Student: How can a small protein grip a surface crowded with arginine and lysine when greasy aromatic residues sit in among the positive charges? Acids should suit the first, but they look wrong for the second.

Tutor: That is the problem this site poses. The target is a transcriptional repressor from Bacteroidota, and the patch in question is mostly helical. A binder needs negative charge where the target is positive, greasy side chains where it is greasy, and a close enough fit to use both. Keep one caution in mind: the structures and the binding results we discuss are all computed, and nothing here has been measured.

Student: Then here are the two chains we start from.

Target, transcriptional repressor: MLHLSYICIKQINPPAWHQMQHPMTAKDLLQTHQLKRTSCREGLLNAFLASKEALSESDLRDQVAGSYDRTTFYRSFKTLLDAGVIHKIVVDNTLVKYALTTPLTRQHEHVHFFCTCCHTIQCLHSPMTFNLELPMGFHREDVEILIKGTCPTCC
Starting binder, 74 residues: PTKQELIELMDRIDRADSFEEHSRLDDEFKRLMRQYVRENPGNRRDIRILKRAFRKQVRDGPSPADLAFLKELA

Predicted structure:
Amino acid sequence: MLHLSYICIKQINPPAWHQMQHPMTAKDLLQTHQLKRTSCREGLLNAFLASKEALSESDLRDQVAGSYDRTTFYRSFKTLLDAGVIHKIVVDNTLVKYALTTPLTRQHEHVHFFCTCCHTIQCLHSPMTFNLELPMGFHREDVEILIKGTCPTCC
Amino acid sequence: PTKQELIELMDRIDRADSFEEHSRLDDEFKRLMRQYVRENPGNRRDIRILKRAFRKQVRDGPSPADLAFLKELA
């Protein structure tokens, strides 16, 4: 009985879904997007790279606060957002967070997991696309998937 | 849009209190600047001054002296 439980857990545990860690540095991300390196841009990107969760504006201020004036902070953020280095995530019209955009694979869907208990958002990478057939005349440009549930920490 | 309206919008961008507000005002400035250029093609000097000022503000942050100077030219 217990031996079978261990075997089942081990056999089920290989994740088909995995939280992808970006292998790139802040410097590499800026160079890839043809952005000049500044300490504020690198500071913002380092905060995202260190986090397994999407970050709010207040999270970014707390982690990068005191190093830069307000205008430099907002403009650096706007630059990263406009260049597509980071993206915005909105849940239920009230929760706004930001995360690194995955590297350029148009075949991967943006999958976000929202924990209804702790309200964190994690970016997950699906090994498969979500192919939904659309009625004739509708053109698919982008798909965003939000999964609501309970994260491992809150289970 | 007028030159004065664009200068005032630059001031509002510098006073924004959130990412959302800053982003919205920044997008609005770019939209209105394109409209200003379209409607005032002969104002090449003013267009150059406004574009340079906005790029400087993006790069370096606000300068109260620069904004005051721009408001006097308006």

Student: The first design combines R15Y, S18F and E20M, around the turn between the binder's helices 1 and 2. What do the old residues touch?

Tutor: We can't say, because the model gives no dependable docked arrangement for the parent. The triple mutant is predicted to bind more weakly, and it has no dependable arrangement either. One possible reason is that it swaps charged and polar side chains for greasier ones, which suits a positive surface poorly.

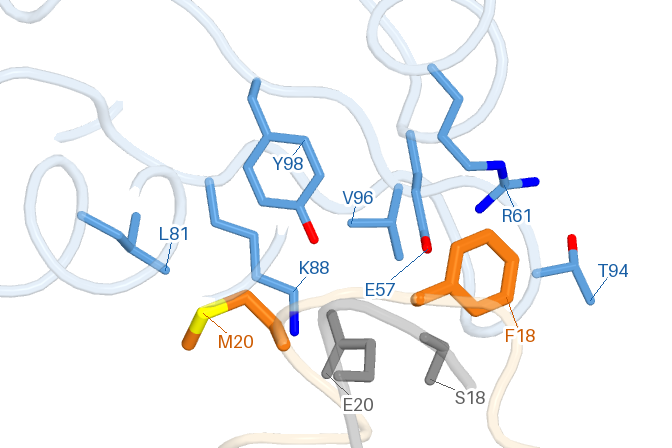
Close-up of S18F and E20M, old side chains gray and new ones orange, with the target's E57, R61, L81, K88, T94, V96 and Y98 in blue. Here and below, any dashes link polar atoms that lie close in one sampled model; a bond that most other predictions lack is treated as absent in the text.

Student: Next is a single mutation, F19P, at the start of helix 2. Are its old contacts unknown too?

Tutor: They are. F19P is computed to be unfavorable, again with no reliable arrangement. Proline is smaller than phenylalanine and has no aromatic ring, so a loss of greasy surface is a fair inference, but there are no contacts to check it against.

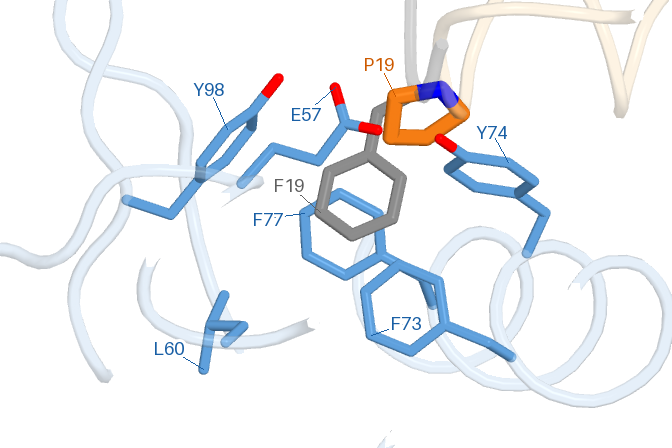
Close-up of F19P beside the target's E57, L60, F73, Y74, F77 and Y98.

Student: And H22S + D26E + F54M? Two of these are in helix 2 and one is in helix 3.

Tutor: The parent still offers no trustworthy contacts for them. This design is a poorer predicted binder. The mutations remove two aromatic side chains and lengthen an acid, but with no contacts before or after, the cause stays open.

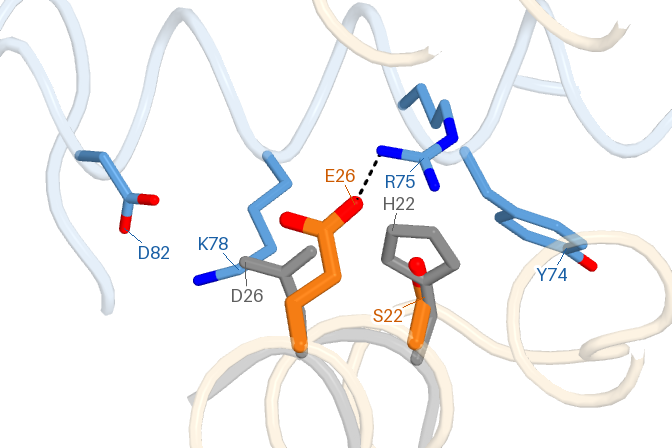
Close-up of H22S and D26E with the target's Y74, R75, K78 and D82.

Student: Now R15T + A16D + K30A. That removes two positive charges and adds a negative one.

Tutor: The old contacts are unknown here as well. This design is predicted to bind more tightly, so it becomes the parent. The model now settles on a docked arrangement, in which T15 and D16 both sit at the edge of the target's R70 and A30 has no lasting contact. Less positive charge facing a positive surface is a plausible reason, though the three mutations can't be separated.

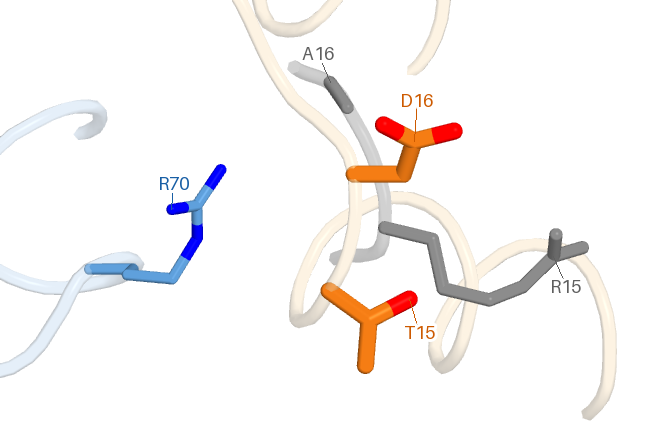
Close-up of R15T and A16D with the target's R70.

Student: With a docked parent we can finally say what is being replaced. What about G61D + P62W + S63T, in the loop before helix 4?

Tutor: In the parent, G61 makes a backbone hydrogen bond to the target's R41, P62 lies at the margin of R41, and S63 packs against the target's T79. The triple mutant is predicted to bind much more weakly, and the docked arrangement is lost. All three new side chains are larger, so crowding in a close-fitting loop is a reasonable inference. An acid placed near R41 does not rescue it.

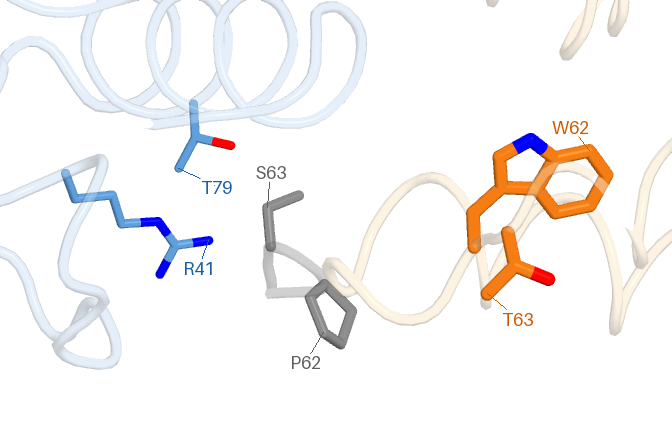
Close-up of P62W and S63T, laid onto the parent's pose, with the target's R41 and T79.

Student: Then D14Y, in helix 1. What does D14 do?

Tutor: It hydrogen-bonds to the target's T71. The mutation is computed to be strongly unfavorable, and no reliable contacts remain. Since it is made alone, the drop belongs to this position. Tyrosine is bulkier and uncharged, so it probably can't take over the aspartate's role.

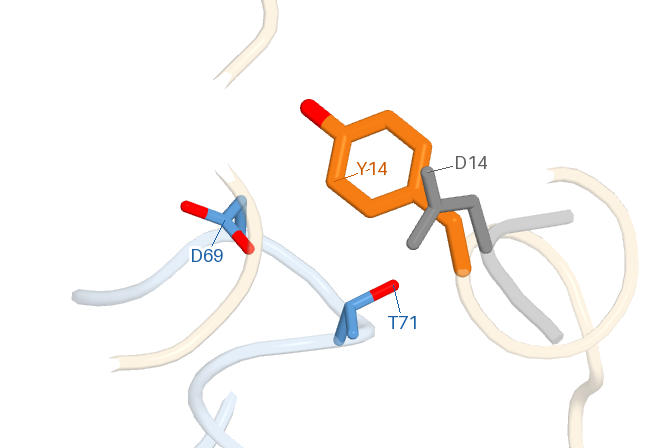
Close-up of D14Y with the target's D69 and T71.

Student: The next design is F54I + D60E + P64L, spread over helix 3, the loop and helix 4.

Tutor: F54 just reaches the target's R75. D60 hydrogen-bonds to the target's T72 but lies close to the target's D69, which carries the same charge. P64 packs against the target's L35. Together the mutations make a poorer predicted binder, with no dependable arrangement. D60E keeps the negative charge near D69, so it would not be expected to ease that repulsion. Which mutation does the harm is unknown.

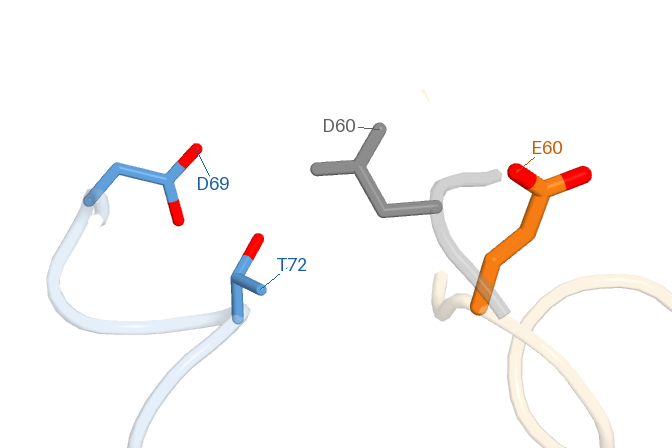
Close-up of D60E, laid onto the parent's pose, with the target's D69 and T72.

Student: Back at the turn between helices 1 and 2, there is D17E + S18P + F19Y. Two of those look conservative.

Tutor: They replace a busy stretch. D17 makes a backbone hydrogen bond to the target's Y74, and S18 lies near the target's E57 and Y74. F19 makes a backbone hydrogen bond to E57 and packs among the target's E57, L60, F73, Y74, F77 and Y98. The combination is predicted to bind far more weakly, and the docked arrangement disappears. Tyrosine's added polarity may suit F19's greasy surroundings less well, but the other two mutations could matter as much.

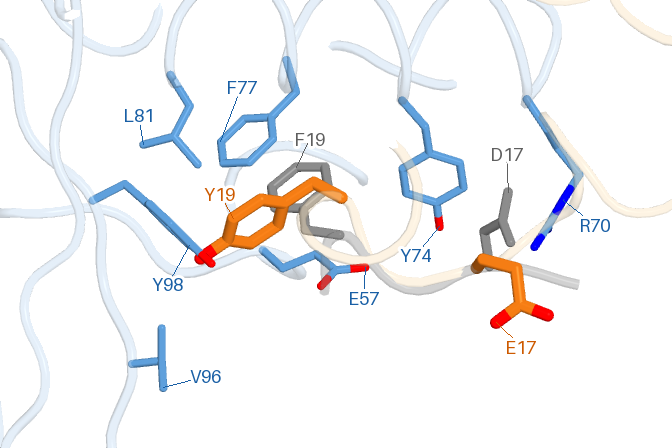
Close-up of D17E and F19Y, laid onto the parent's pose, with the target's E57, R70, Y74, F77, L81, V96 and Y98.

Student: What about E20Y + F54D + V58D? Two new acids near an arginine sound attractive.

Tutor: In the parent, E20 is within reach of the target's K88, F54 is at the edge of the target's R75, and V58 packs against R75. Even so, the design is a much poorer predicted binder, with no reliable arrangement. Perhaps the greasy contact with R75 is worth more here than extra negative charge, but the three mutations are not separated.

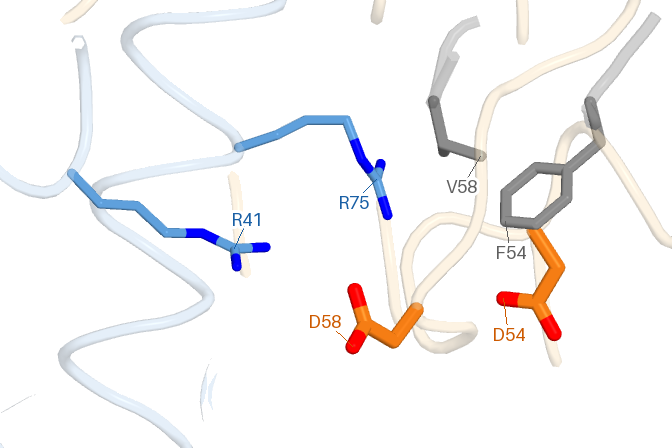
Close-up of F54D and V58D, laid onto the parent's pose, with the target's R41 and R75.

Student: Then G61A by itself. G61 holds the target's R41 through its backbone, so does a methyl group disturb that?

Tutor: The mutation is computed to be close to neutral, and the parent stays. A61 keeps the backbone hydrogen bond to R41, while D60 loses its hydrogen bond to the target's T72. Alanine adds very little bulk, which fits the small effect.

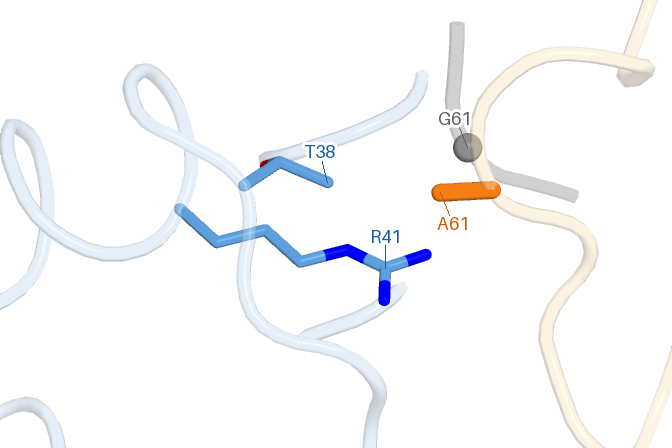
Close-up of G61A with the target's T38 and R41.

Student: Next, D17G + H22V + Q57Y, which touches the loop, helix 2 and helix 3.

Tutor: D17 has its backbone hydrogen bond to the target's Y74, H22 packs against the target's Y74 and R75, and Q57 is at the fringe of the target's T71 and R75. The triple mutant is predicted to bind much more weakly, and the model loses the docked arrangement. Removing an acid from a positive surface may contribute, but nothing here isolates it.

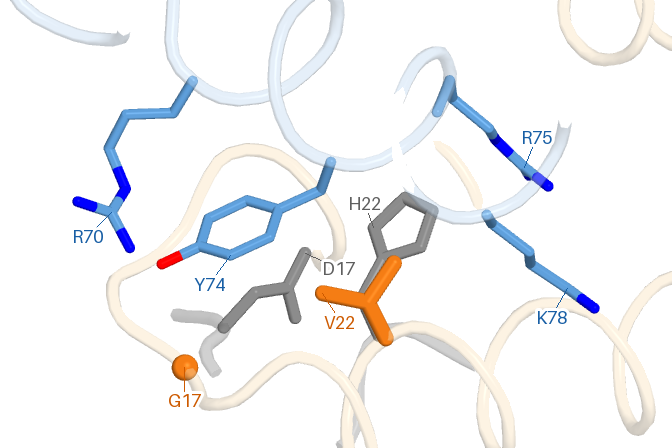
Close-up of D17G and H22V with the target's R70, Y74, R75 and K78.

Student: Now D16A, which restores the starting residue in that loop. D16 lies near the target's R70, so does losing the charge hurt?

Tutor: No. This design is a better predicted binder and becomes the parent. A16 sits lightly beside the target's R70 and Y74, although D60's hydrogen bond to T72 is lost. D16 has only a marginal contact with R70, so its charge may be doing little there, and the smaller side chain may simply fit better.

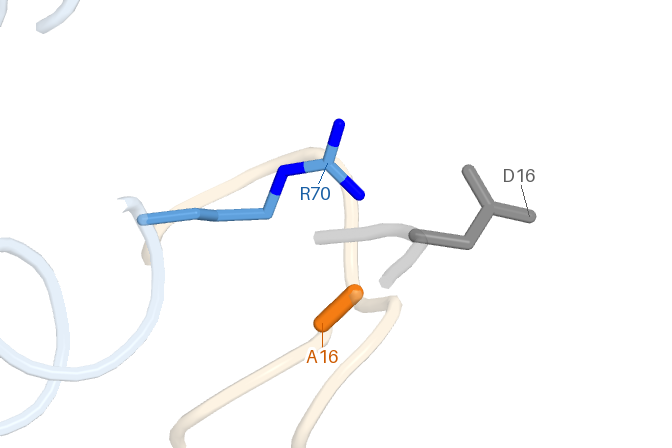
Close-up of D16A with the target's R70.

Student: D17E + F19Y comes back, this time with D26E in helix 2.

Tutor: In the present parent, D17 has a salt bridge with the target's R70 as well as its backbone hydrogen bond to Y74. F19 has the greasy surroundings and the backbone bond to E57 described before. D26 forms salt bridges with the target's R75 and K78. The design is predicted to bind more weakly, but this time it stays docked. E17 keeps only the backbone bond. Y19 keeps its backbone bond and packs against the target's Y74, F77, K78 and L81, no longer reaching Y98. E26 keeps R75 but loses K78. The longer acids seem to pair less well here, even with their charge unchanged.

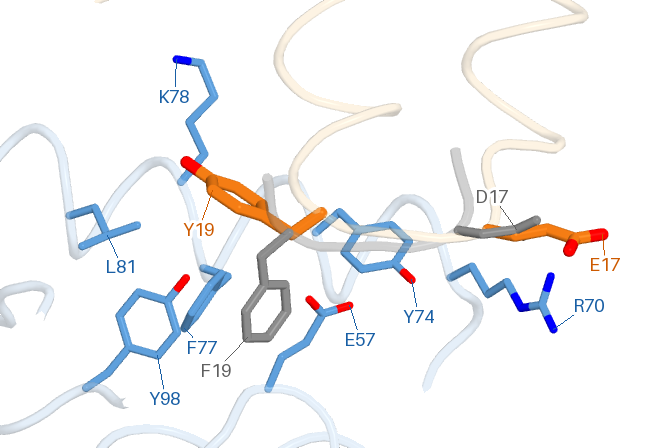
Close-up of D17E and F19Y with the target's E57, R70, Y74, F77, K78, L81 and Y98.

Student: Q57L is a single mutation in helix 3. What does Q57 contribute?

Tutor: It hydrogen-bonds to the target's R75 and packs against it. Q57L is computed to be strongly unfavorable, with no dependable arrangement left. Leucine is about as large but can't hydrogen-bond through its side chain, so lost polarity is the likely factor, though one bond seems thin for so large a drop.

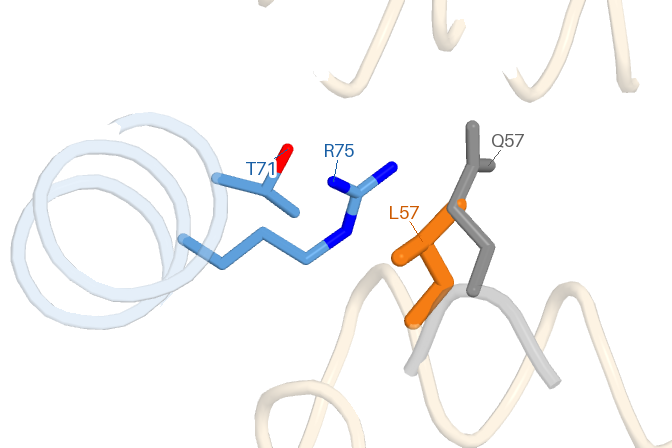
Close-up of Q57L with the target's T71 and R75.

Student: And D27I + D60P, in helix 2 and the loop?

Tutor: D27 has a salt bridge with the target's K78, and D60 lies at the edge of the target's T38 and T72. The pair makes a far poorer predicted binder, and the docked arrangement is gone. Two negative charges leave a positive surface, which may well be part of it, but the share of each mutation is unknown.

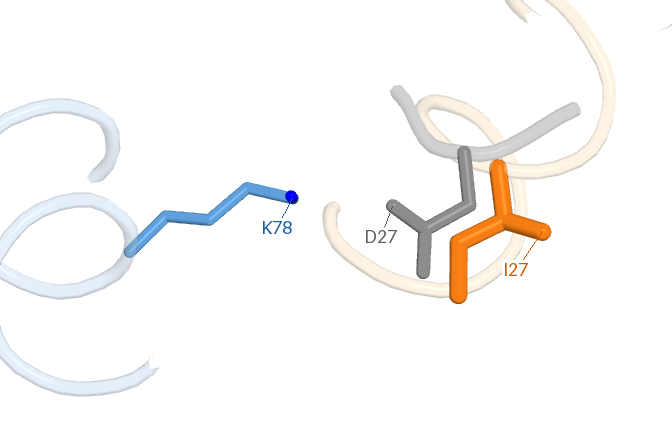
Close-up of D27I, laid onto the parent's pose, with the target's K78.

Student: Position 16 again, now as A16E. The alanine sits lightly by the target's R70 and Y74, so could a longer acid catch R70?

Tutor: It is predicted to bind more weakly. E16 is only marginally near R70 and forms no salt bridge. D17 gains a backbone hydrogen bond to the target's R61, but S18 loses its backbone bond to Y74 and D26 its salt bridge with K78. The larger side chain probably disturbs the loop more than its charge helps.

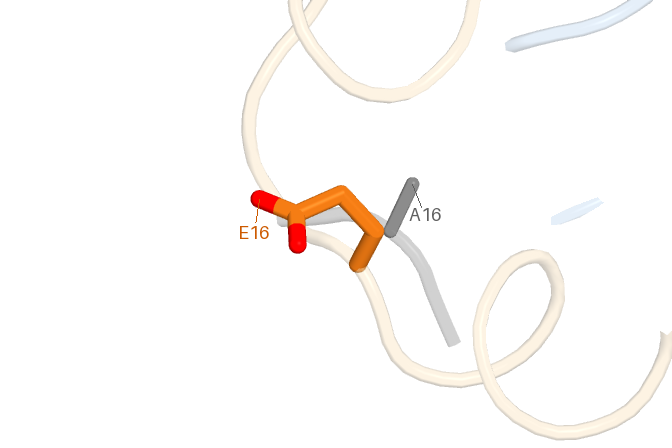
Close-up of A16E, with no target residue close enough to be drawn.

Student: Then T15R + F19L. The arginine puts a positive charge back near the target's R70.

Tutor: T15 bonds to R70 through its backbone, and F19 still has its aromatic neighbors. This pair is computed to be favorable and becomes the parent. R15 keeps the same backbone hydrogen bond. L19 keeps its bond to E57 and packs against the target's Y74, F77, K78 and Y98. E20's salt bridge with the target's K88 and D26's packing on K78 are lost. Leucine is smaller but still greasy, which plausibly suits that pocket, though the gain can't be assigned to either mutation.

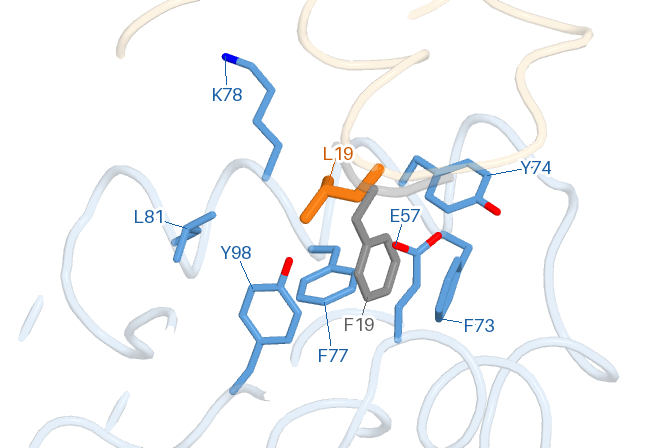
Close-up of F19L with the target's E57, F73, Y74, F77, K78, L81 and Y98.

Student: Next is Q35R + G61A + P62A. Q35, in helix 2, has no lasting contact, G61 has its backbone bond to R41, and P62 is marginal to R41. Does the loop tolerate this?

Tutor: It does: the design is predicted to bind more tightly and becomes the parent. R35 still touches nothing lasting. A61 now packs against the target's T72 and R75, A62 takes up the backbone bond to R41, and F54 packs against R75. D27's salt bridge with K78 and Q57's hydrogen bond to R75 are lost, so neither seems indispensable. Small side chains may let the loop settle closer, but G61A alone was neutral in an earlier parent, and the three are not separated here.

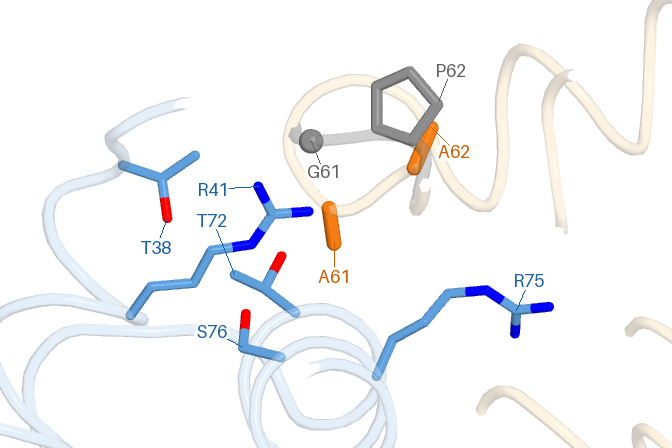
Close-up of G61A and P62A with the target's T38, R41, T72, R75 and S76.

Student: What of R15D + S18L + S63T? R15 and S18 make backbone hydrogen bonds to the target's R70 and Y74, and S63 packs against the target's T79.

Tutor: The design is predicted to bind much more weakly. D15 loses the backbone bond and only grazes R70, while L18 and T63 keep their old contacts. F54 lets go of R75, and P64 lets go of L35. Those losses point the right way, but they don't fully explain so large a drop.

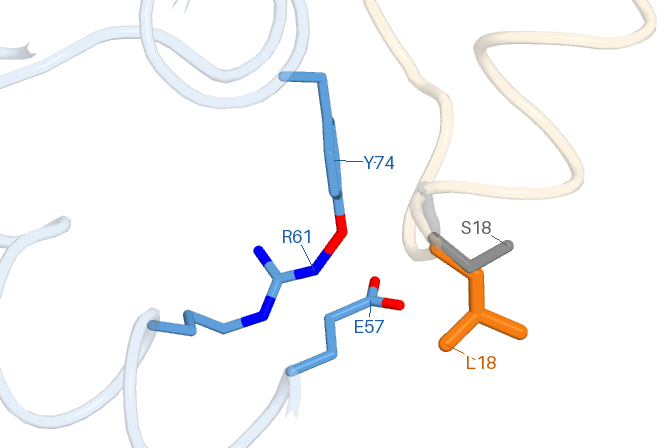
Close-up of S18L with the target's E57, R61 and Y74.

Student: So which design stands at the end?

Tutor: The one carrying Q35R + G61A + P62A. Compared with the start, it has F19L, K30A, Q35R, G61A and P62A, and it is a far better predicted binder.

Final binder: PTKQELIELMDRIDRADSLEEHSRLDDEFARLMRRYVRENPGNRRDIRILKRAFRKQVRDAASPADLAFLKELA

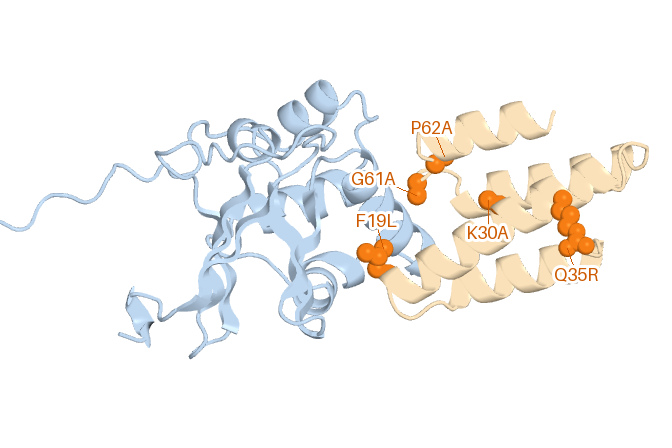
The whole final complex, target pale blue and binder pale orange, with the side chains that differ from the start as orange spheres.

Student: What does this target want from a binder, then?

Tutor: The predictions favor short acids facing the positive residues. D14 bonds to the target's T71, and D14Y alone is strongly unfavorable. D17 pairs with R70 and D26 with R75, and every design that changes either one ranks lower, always alongside other mutations. D66 also pairs with R75, but it is never tested.

Student: And the greasy side?

Tutor: Position 19 favors a greasy side chain among Y74, F77 and Y98. Both phenylalanine and leucine serve, proline alone does worse, and tyrosine appears only in weaker combinations. F54 and V58 lie against R75, and their replacements, including acids, also appear only in weaker combinations. Nearby, H22 packs against T71, Y74 and R75. Q57 is best left polar, since leucine alone costs a great deal, even though its bond to R75 is absent from the final design.

Student: What about the loops?

Tutor: Keep them small. Alanine at 16 is predicted to beat both aspartate and glutamate, each compared singly. Alanines at 61 and 62 fit the best design, whereas the bulkier set there, tested with S63T, does badly. S18, S63 and P64 are safest unchanged, though their replacements are never tested alone. Position 15 is less clear, because arginine and threonine both occur in improved designs.

Student: So what should a designer avoid?

Tutor: Bulk in the loops, lost acids at 14 and 17, and the assumption that any acid near an arginine will help. The predictions reward charge only where it fits.